# Refining a nanobody against a bacterial cupin

The starting design is a 126-residue nanobody directed at a bacterial cupin type-2 domain-containing protein. All structures and binding outcomes here are computed predictions, not experimental measurements.

Target: MSSKEHPSVIRPADHAEWRPDKMGKSTLYESPRLLVGLNAFEPGQAHALHAHADLDKVYQVVDGSGTFLLAGRELPMQAGDLLVAPAGVPHGVRNTGAGRLLVLAILAPAP

Starting design: QVQLVESGGGLVQAGGSLRLSCAASGRTDSIFIMGWFRQAPGKEREIVGAIIWKNGETYYADSVRGRVTISRDYAQNTVYLQMNSLKPEDTAVYYCAAVDEGTEVVIESANDYQYWGQGTQVTVSS

A model of the two together, with the target as the first chain:
């Protein structure tokens, strides 16, 4: 990952960290104003329902399919889909598909 | 910094109702989430439900969905758990919990909650 002095093109798939025991998580960029990261899910892996008090989060599916978790409901998601979880809104992700799921996560400001 | 006091527990017949209360005192202006957990004998402490303090959004565990309601009295810093259609398997010690503003709070994870009451017993007879 280039420093802030040398921007570069990032190919998210090259930075995915897949783990057998839990969701993989990696950081592509971080400053006080913004965190850009990746969440990598093998089939059945999840990021449990959670909330942030003072930041907004954007999810975008890079590859694969699965399910966005919201309080009391679930929404299907596929590559290209985007969801915004504003501050205080519970959200999560589960890989309900048969293949790998890679999700871009953007948090503003950085936690 | 935040003290939580539960009340309203007791003995109730199956099919009955109870309302639990949890009053918060101390530094309450920073509370982000208040939740209700329960622990039956020999089992792990589990979430019952939670409320996001500022926006009123609620979460309920599947095991109680449709039978409980969490509400708040913002002026009194009090959260309520209304339980209906009670079953013997609802017998447990019920705990109020809270967490201040934080980077990430997993709603169902007891380990993410900072403040805990001492618990109130709910016993549902058959």
């Amino acid at each position: 990952m280039s420093s802030k002095e040398h921007p570069s093109v990032i190919r998210p798939a090259d930075h995915a960290e897949w783990r057998p025991d839990k969701m993989g998580k990696s950081t592509l960029y971080e400053s006080p104003r913004l965190l850009v990261g990746l969440n990598a899910f093998e089939p059945g892996q999840a990021h449990a329902l959670h909330a942030h008090a003072d930041l907004d989060k954007v999810y975008q599916v890079v590859d694969g399919s699965g399910t966005f978790l919201l309080a009391g409901r679930e929404l299907p998601m596929q590559a290209g889909d985007l969801l915004v979880a504003p501050a205080g809104v519970p959200h999560g992700v589960r890989n309900t598909g048969a293949g790998r799921l890679l999700v871009l996560a953007i948090l503003a400001p950085a936690p | 910094q935040v003290q939580l006091v539960e009340s309203g527990g007791g003995l109730v017949q199956a099919g009955g109702s109870l309302r639990l209360s949890c009053a918060a005192s101390g530094r309450t202006d920073s509370i982000f989430i208040m939740g209700w957990f329960r622990q039956a004998p020999g089992k792990e402490r589990e979430i019952v439900g939670a409320i996001i303090w500022k926006n009123g959004e609620t979460y309920y565990a599947d095991s109680v969905r449709g039978r409980v309601t969490i509400s708040r009295d913002y002026a009194q810093n009090t959260v309520y758990l209304q339980m209906n259609s009670l079953k013997p398997e609802d017998t447990a010690v019920y705990y109020c919990a809270a967490v201040d503003e934080g980077t990430e709070v997993v709603i169902e994870s007891a380990n993410d909650y900072q403040y805990w009451g001492q618990g109130t017993q709910v016993t549902v007879s058959s």

Numbering is sequential along each chain, and residues belong to the binder unless marked as the target's.

The nanobody sits mainly on two target loops, A48 to D54 and G88 to P90. CDR3 follows the first, with V105 and I107 forming backbone hydrogen bonds to target A51 and L49, while E104 hydrogen-bonds to target H47 on the adjoining strand. In CDR2, I52, N55 and E57 meet the second loop, and Y59 rests on target L49. F32, in CDR1, bridges both loops.

## Trial 1: I52L

I52L is predicted to give a worse binder than the starting design. Leucine still lies against target G88 and P90, but N55 loses its hydrogen bond to the target G88 backbone. Moving the side-chain branch may disturb how CDR2 sits.

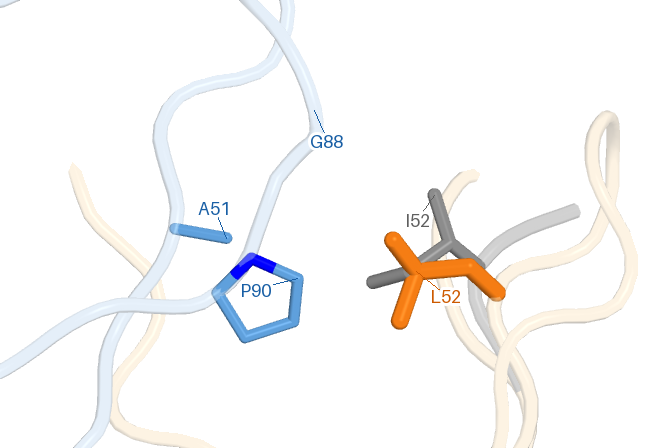
I52L beside target G88 and P90, with the old side chain gray, the new one orange and target residues blue. In every panel, a dashed line is a polar contact in that particular model; the text goes by what most predictions agree on, which may be fewer bonds.

## Trial 2: F32H/T58Y/V106S/I107W

With F32H/T58Y/V106S/I107W, predicted affinity falls sharply. The variant cannot be placed reliably, so its contacts are unknown. T58 and V106 only graze the target, making the closely packed F32 and I107 the likelier sensitive positions.

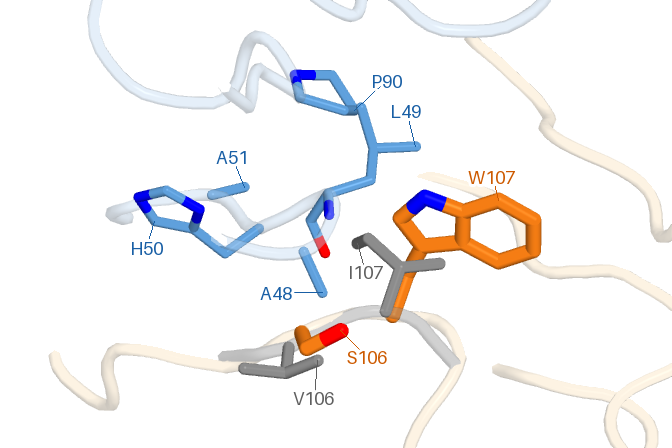
I107W and V106S laid onto the earlier design's pose, near target L49, H50 and P90.

## Trial 3: E57M

E57M ranks above the starting design for predicted binding. Glutamate touches only target P90, whereas methionine also reaches target V89. A nonpolar side chain plausibly suits these two hydrophobic residues better than a carboxylate does. E57M is carried forward.

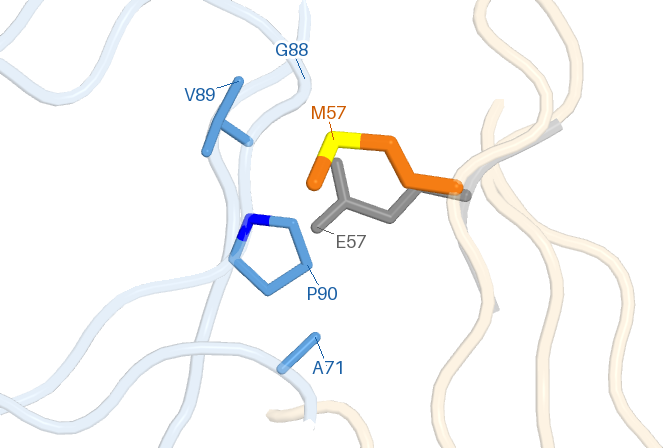
E57M beside target V89 and P90.

## Trial 4: N55V/Y59R/V105I/I107L

Modelling N55V/Y59R/V105I/I107L suggests much poorer binding than the best design so far. No dependable pose emerges. Valine lacks the amide with which N55 can hydrogen-bond to target G88, but any of the four replacements could contribute.

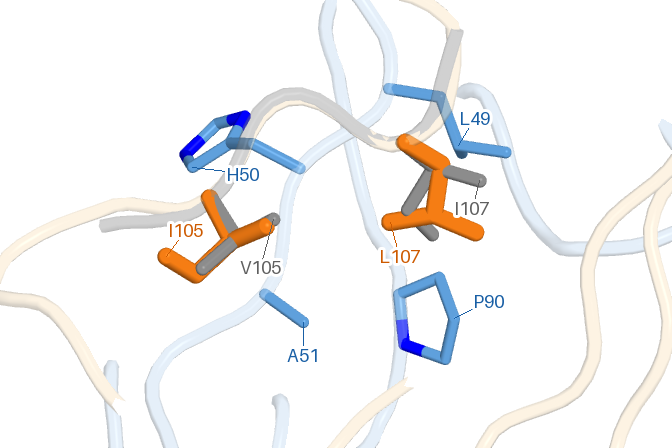
I107L and V105I with target L49, A51 and P90.

## Trial 5: F32Y/I52K/Y59R/E101K

F32Y/I52K/Y59R/E101K brings a steep decline in computed affinity. The pose is uncertain. Three positive side chains arrive at positions that faced nonpolar target residues P90, L49 and A53, where shedding water could be costly for them.

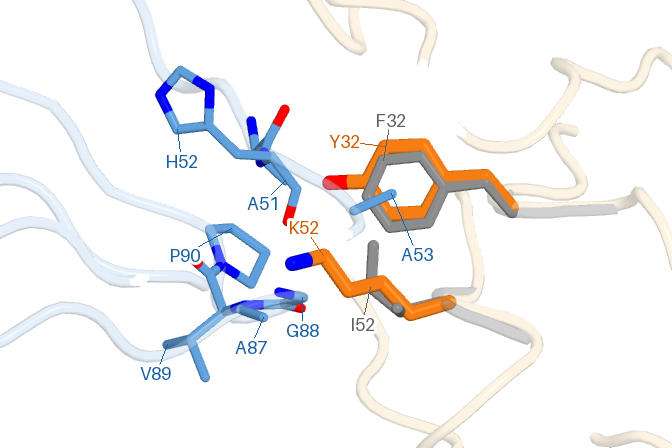
F32Y and I52K laid onto the earlier design's pose, near target H52, G88 and P90.

## Trial 6: M57I/T103G

M57I/T103G appears to improve predicted binding. Isoleucine keeps the contacts with target V89 and P90 using a less flexible side chain. Glycine gives up T103's backbone hydrogen bond to target H52 and its contact with target P111. The contacts therefore do not explain the gain, and neither replacement can be credited alone. Both are carried forward.

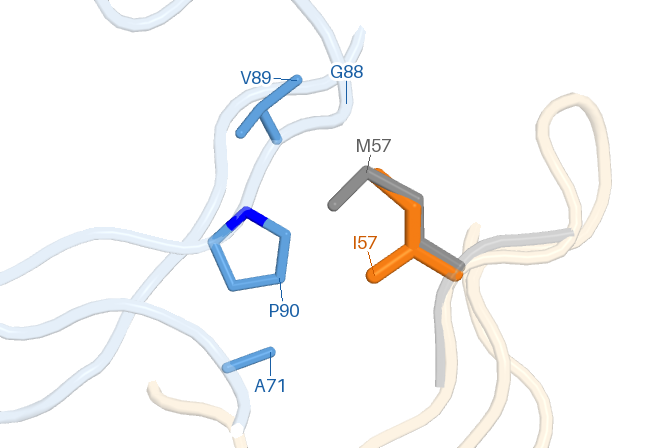
M57I beside target V89 and P90.

## Trial 7: F32T/Y59F

F32T/Y59F is expected to bind far worse than the best design so far. F32 spans target A51, H52, A53 and G88, but threonine reaches only target A53, which E101 no longer touches. F59 stays against target L49, so losing the ring at position 32 is the likelier cause.

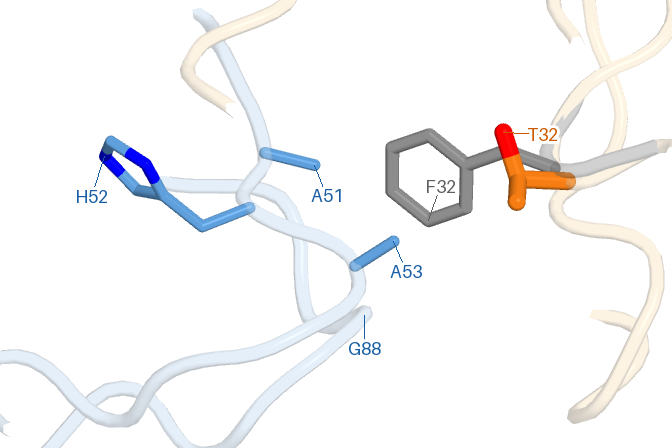
F32T with target A51, H52, A53 and G88.

## Trial 8: G102D/E104I

G102D/E104I greatly lowers modelled affinity. Isoleucine still lies against target H50 and H52 but cannot make glutamate's hydrogen bond to target H47. D102 finds no stable contact where glycine brushed target A53. Both the lost bond and reduced loop flexibility may matter.

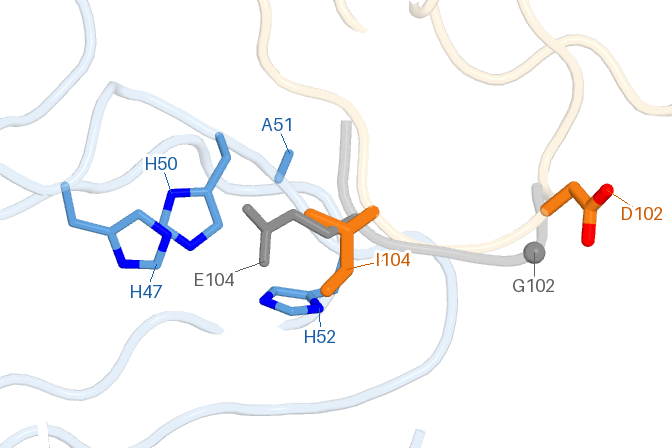
E104I and G102D with target H47, H50 and H52.

## Trial 9: D29S

D29S ranks about level with the best design so far for predicted binding. Neither side chain touches the target consistently, which fits a neutral result. The replacement is not adopted here.

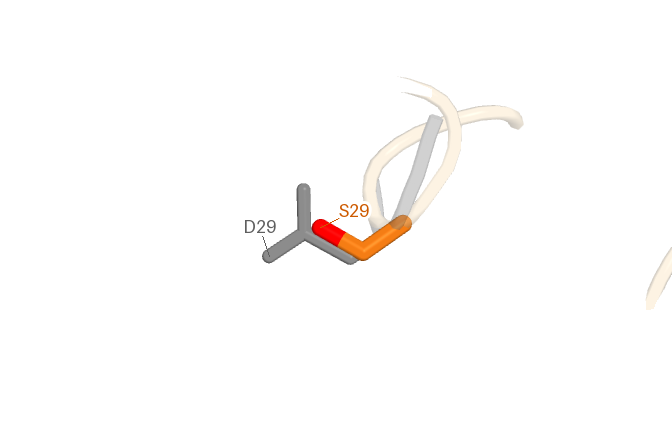
D29S, with no target residue close enough to draw.

## Trial 10: G102E/I107T

Calculations on G102E/I107T suggest far poorer binding. No reliable pose is found. In the best design so far, I107 nestles against target L49, H50 and P90, a site that the smaller, polar threonine may fill badly. G102E could also contribute.

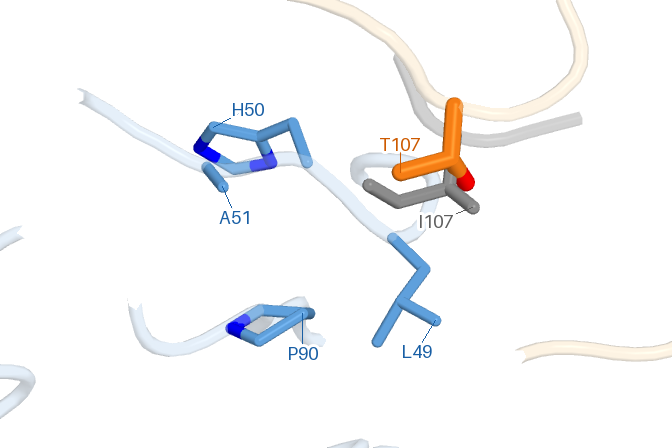
I107T with target L49, H50 and P90.

## Trial 11: I52V/I57K

For I52V/I57K, predicted affinity shows a large decline. Valine retains contact with target G88 and P90, but lysine keeps only target V89 and loses target P90. I107 also loses contact with target H50. The result is consistent with a nonpolar preference at position 57, although the smaller V52 may share the cost.

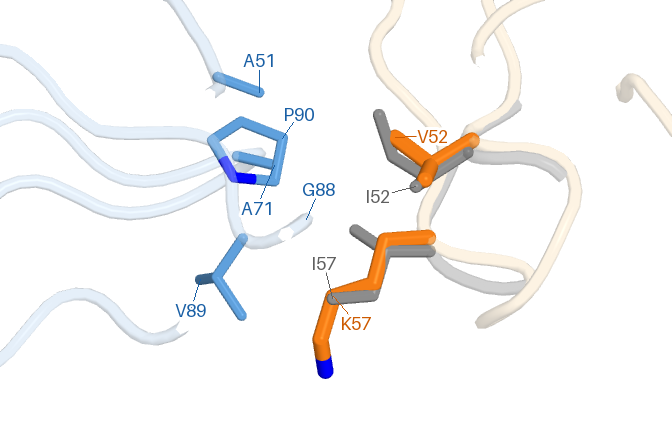
I57K and I52V with target G88, V89 and P90.

## Trial 12: E104D

E104D appears to impair computed binding. Aspartate keeps the charge but is one methylene shorter. It still touches target H52 but loses both the hydrogen bond to target H47 and the contact with target H50. Negative charge seems insufficient without glutamate's reach.

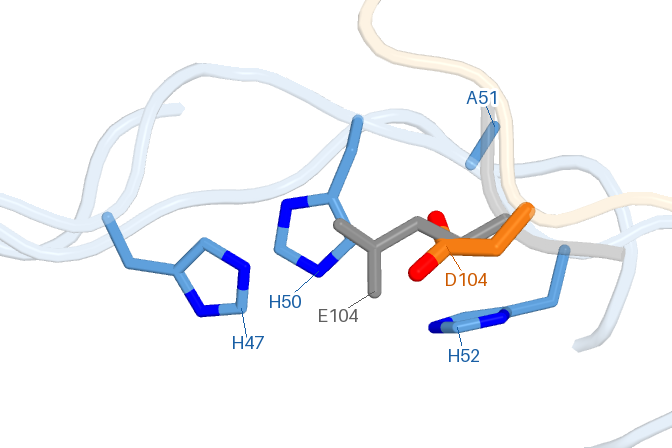
E104D with target H47, H50 and H52.

## Trial 13: F32Y/I52H/N55T/V106Q

F32Y/I52H/N55T/V106Q is predicted to be a much worse binder. Three of the replaced residues contact target G88, so that region may be disrupted. With no trustworthy pose, the cause remains unresolved.

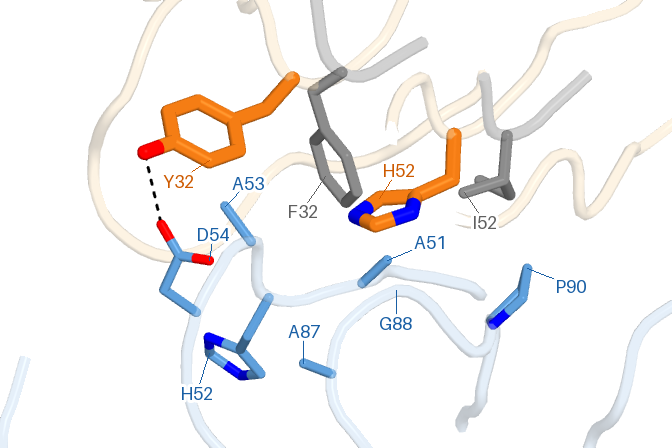
F32Y and I52H with target H52, G88 and P90.

## Trial 14: D100L

With D100L, modelled affinity is essentially unchanged. Position 100 makes no lasting target contact before or after, so the added hydrophobic surface apparently has nothing on the target to cover. The best design so far stands.

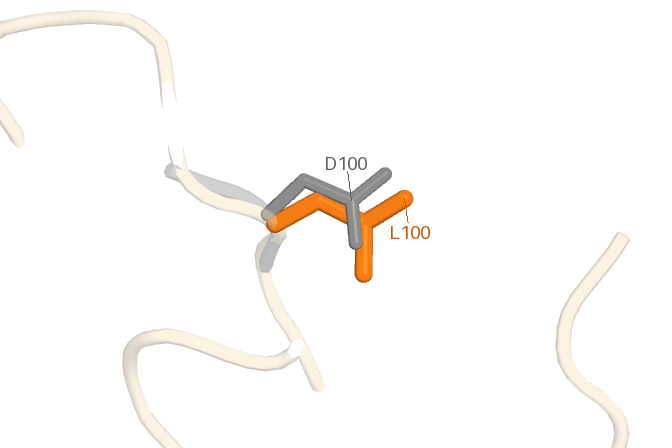
D100L, with no target residue near enough to show.

## Trial 15: F32L/G103S

F32L/G103S ranks far below the best design so far for predicted binding. Of phenylalanine's partners, leucine keeps only target A53, and I107 loses target H50. Serine, like glycine, merely brushes the target. Hydrophobicity alone seems not to replace the broad ring, although G103S may contribute.

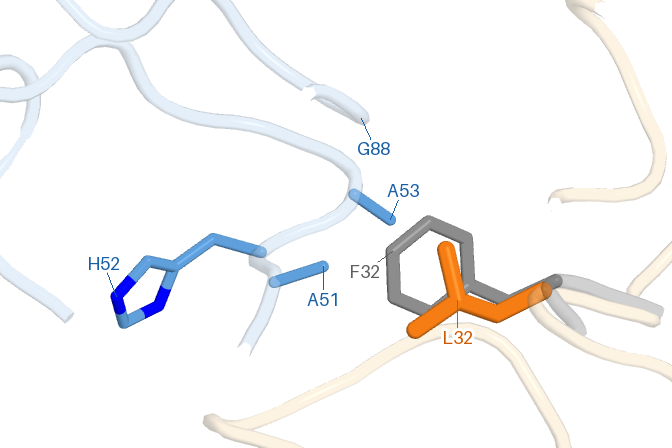
F32L with target A51, H52, A53 and G88.

## Trial 16: F32Y/G103L/V105T/I107L

Modelling F32Y/G103L/V105T/I107L suggests much weaker binding. Yet tyrosine keeps the ring contacts and adds hydrogen bonds to the backbone of target H52 and A53. L103 gains a backbone hydrogen bond to target H52 and touches target P111. Positions 105 and 107 keep their backbone bonds, but L107 no longer packs against target L49. That loss may matter, although the contacts do not readily explain so large a drop.

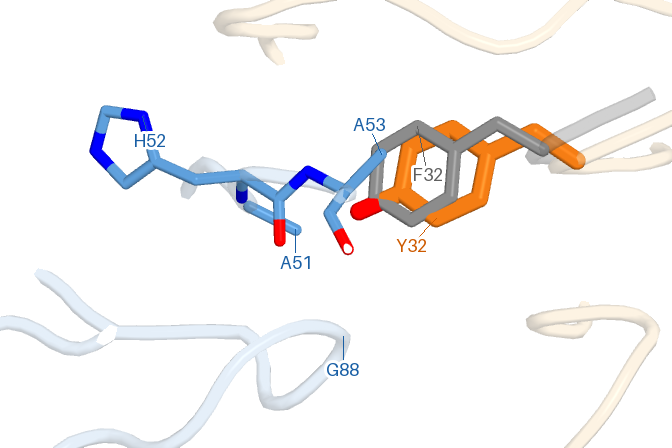
F32Y beside target A51, H52, A53 and G88.

## Trial 17: I107T

I107T alone produces a large decline in expected affinity. Threonine preserves the backbone pairing with target L49, adds a hydrogen bond to that residue's backbone and still touches target P90. However, packing against target L49 and H50 is lost. The nonpolar contact seems worth more than the extra bond.

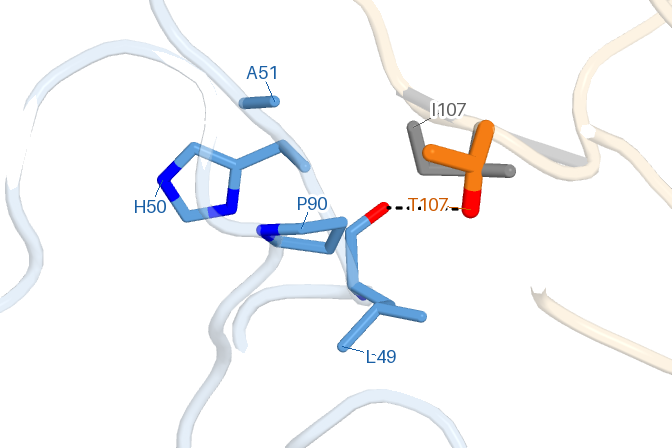
I107T beside target L49, H50 and P90.

## Trial 18: F32Y/V105Q

F32Y/V105Q appears to impair predicted binding severely. Tyrosine again hydrogen-bonds to the backbone of target H52 and A53, this time losing target G88. Glutamine keeps the backbone bond to target A51. Both replacements add polar groups, whose new bonds may not repay the loss of surrounding water.

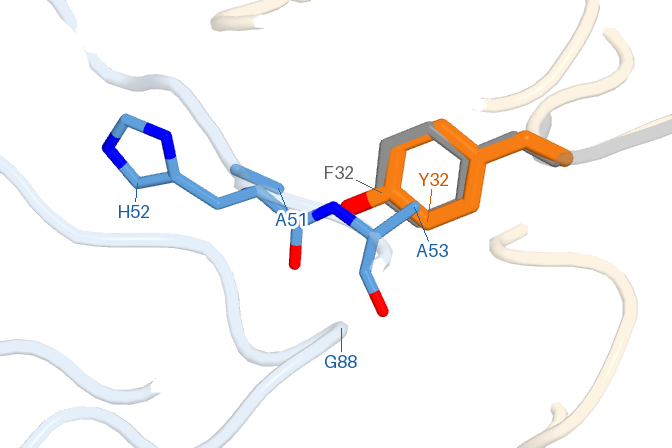
F32Y with target H52, A53 and G88.

## Trial 19: D29S/Y59H/D100L/E101P

D29S/Y59H/D100L/E101P is predicted to give a better binder than the best design so far. H59 keeps the contact with target L49, P101 keeps that with target A53, and S29 and L100 have no steady partners, so the contacts offer no clear explanation. D29S and D100L are each neutral alone, pointing to Y59H, E101P or a combined effect. Proline may stiffen CDR3, and it removes a negative charge that lies near target D54 in the starting design. All four replacements are kept.

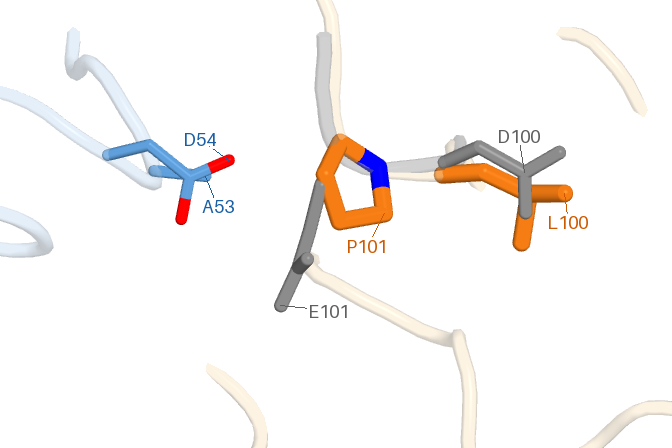
E101P and D100L with target A53 and D54.

## The final design and what the target wants

The best design overall is D29S/E57I/Y59H/D100L/E101P/T103G. It is predicted to bind far better than the start, with a confidently modelled interface.

Final design: QVQLVESGGGLVQAGGSLRLSCAASGRTSSIFIMGWFRQAPGKEREIVGAIIWKNGITHYADSVRGRVTISRDYAQNTVYLQMNSLKPEDTAVYYCAAVLPGGEVVIESANDYQYWGQGTQVTVSS

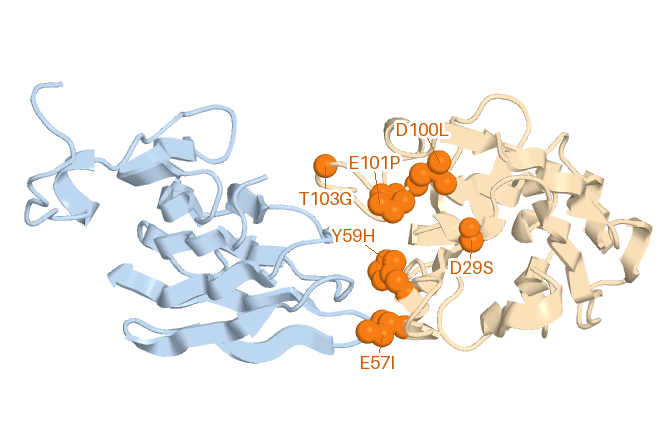
The final complex, with the target pale blue, the binder pale orange and side chains that differ from the start as orange spheres.

The predictions favor close nonpolar packing around a CDR3 whose backbone, at positions 105 and 107, pairs with target A51 and L49. Single replacements give the clearest preferences: isoleucine at 107 against target L49, H50 and P90, and glutamate at 104 to reach target H47. They also support a hydrophobic residue at 57 over target V89 and P90, and isoleucine over leucine at 52, preserving N55's bond to target G88.

Evidence from combined replacements is less direct. It favors phenylalanine at 32 to bridge the two target loops, and histidine at 59, proline at 101 and glycine at 103 each belong to an improved combination.

The predictions argue against shortening E104, shrinking F32, or putting polar or charged side chains at 32, 52, 57 and 107. On this surface, extra hydrogen bonds appear not to compensate for lost packing.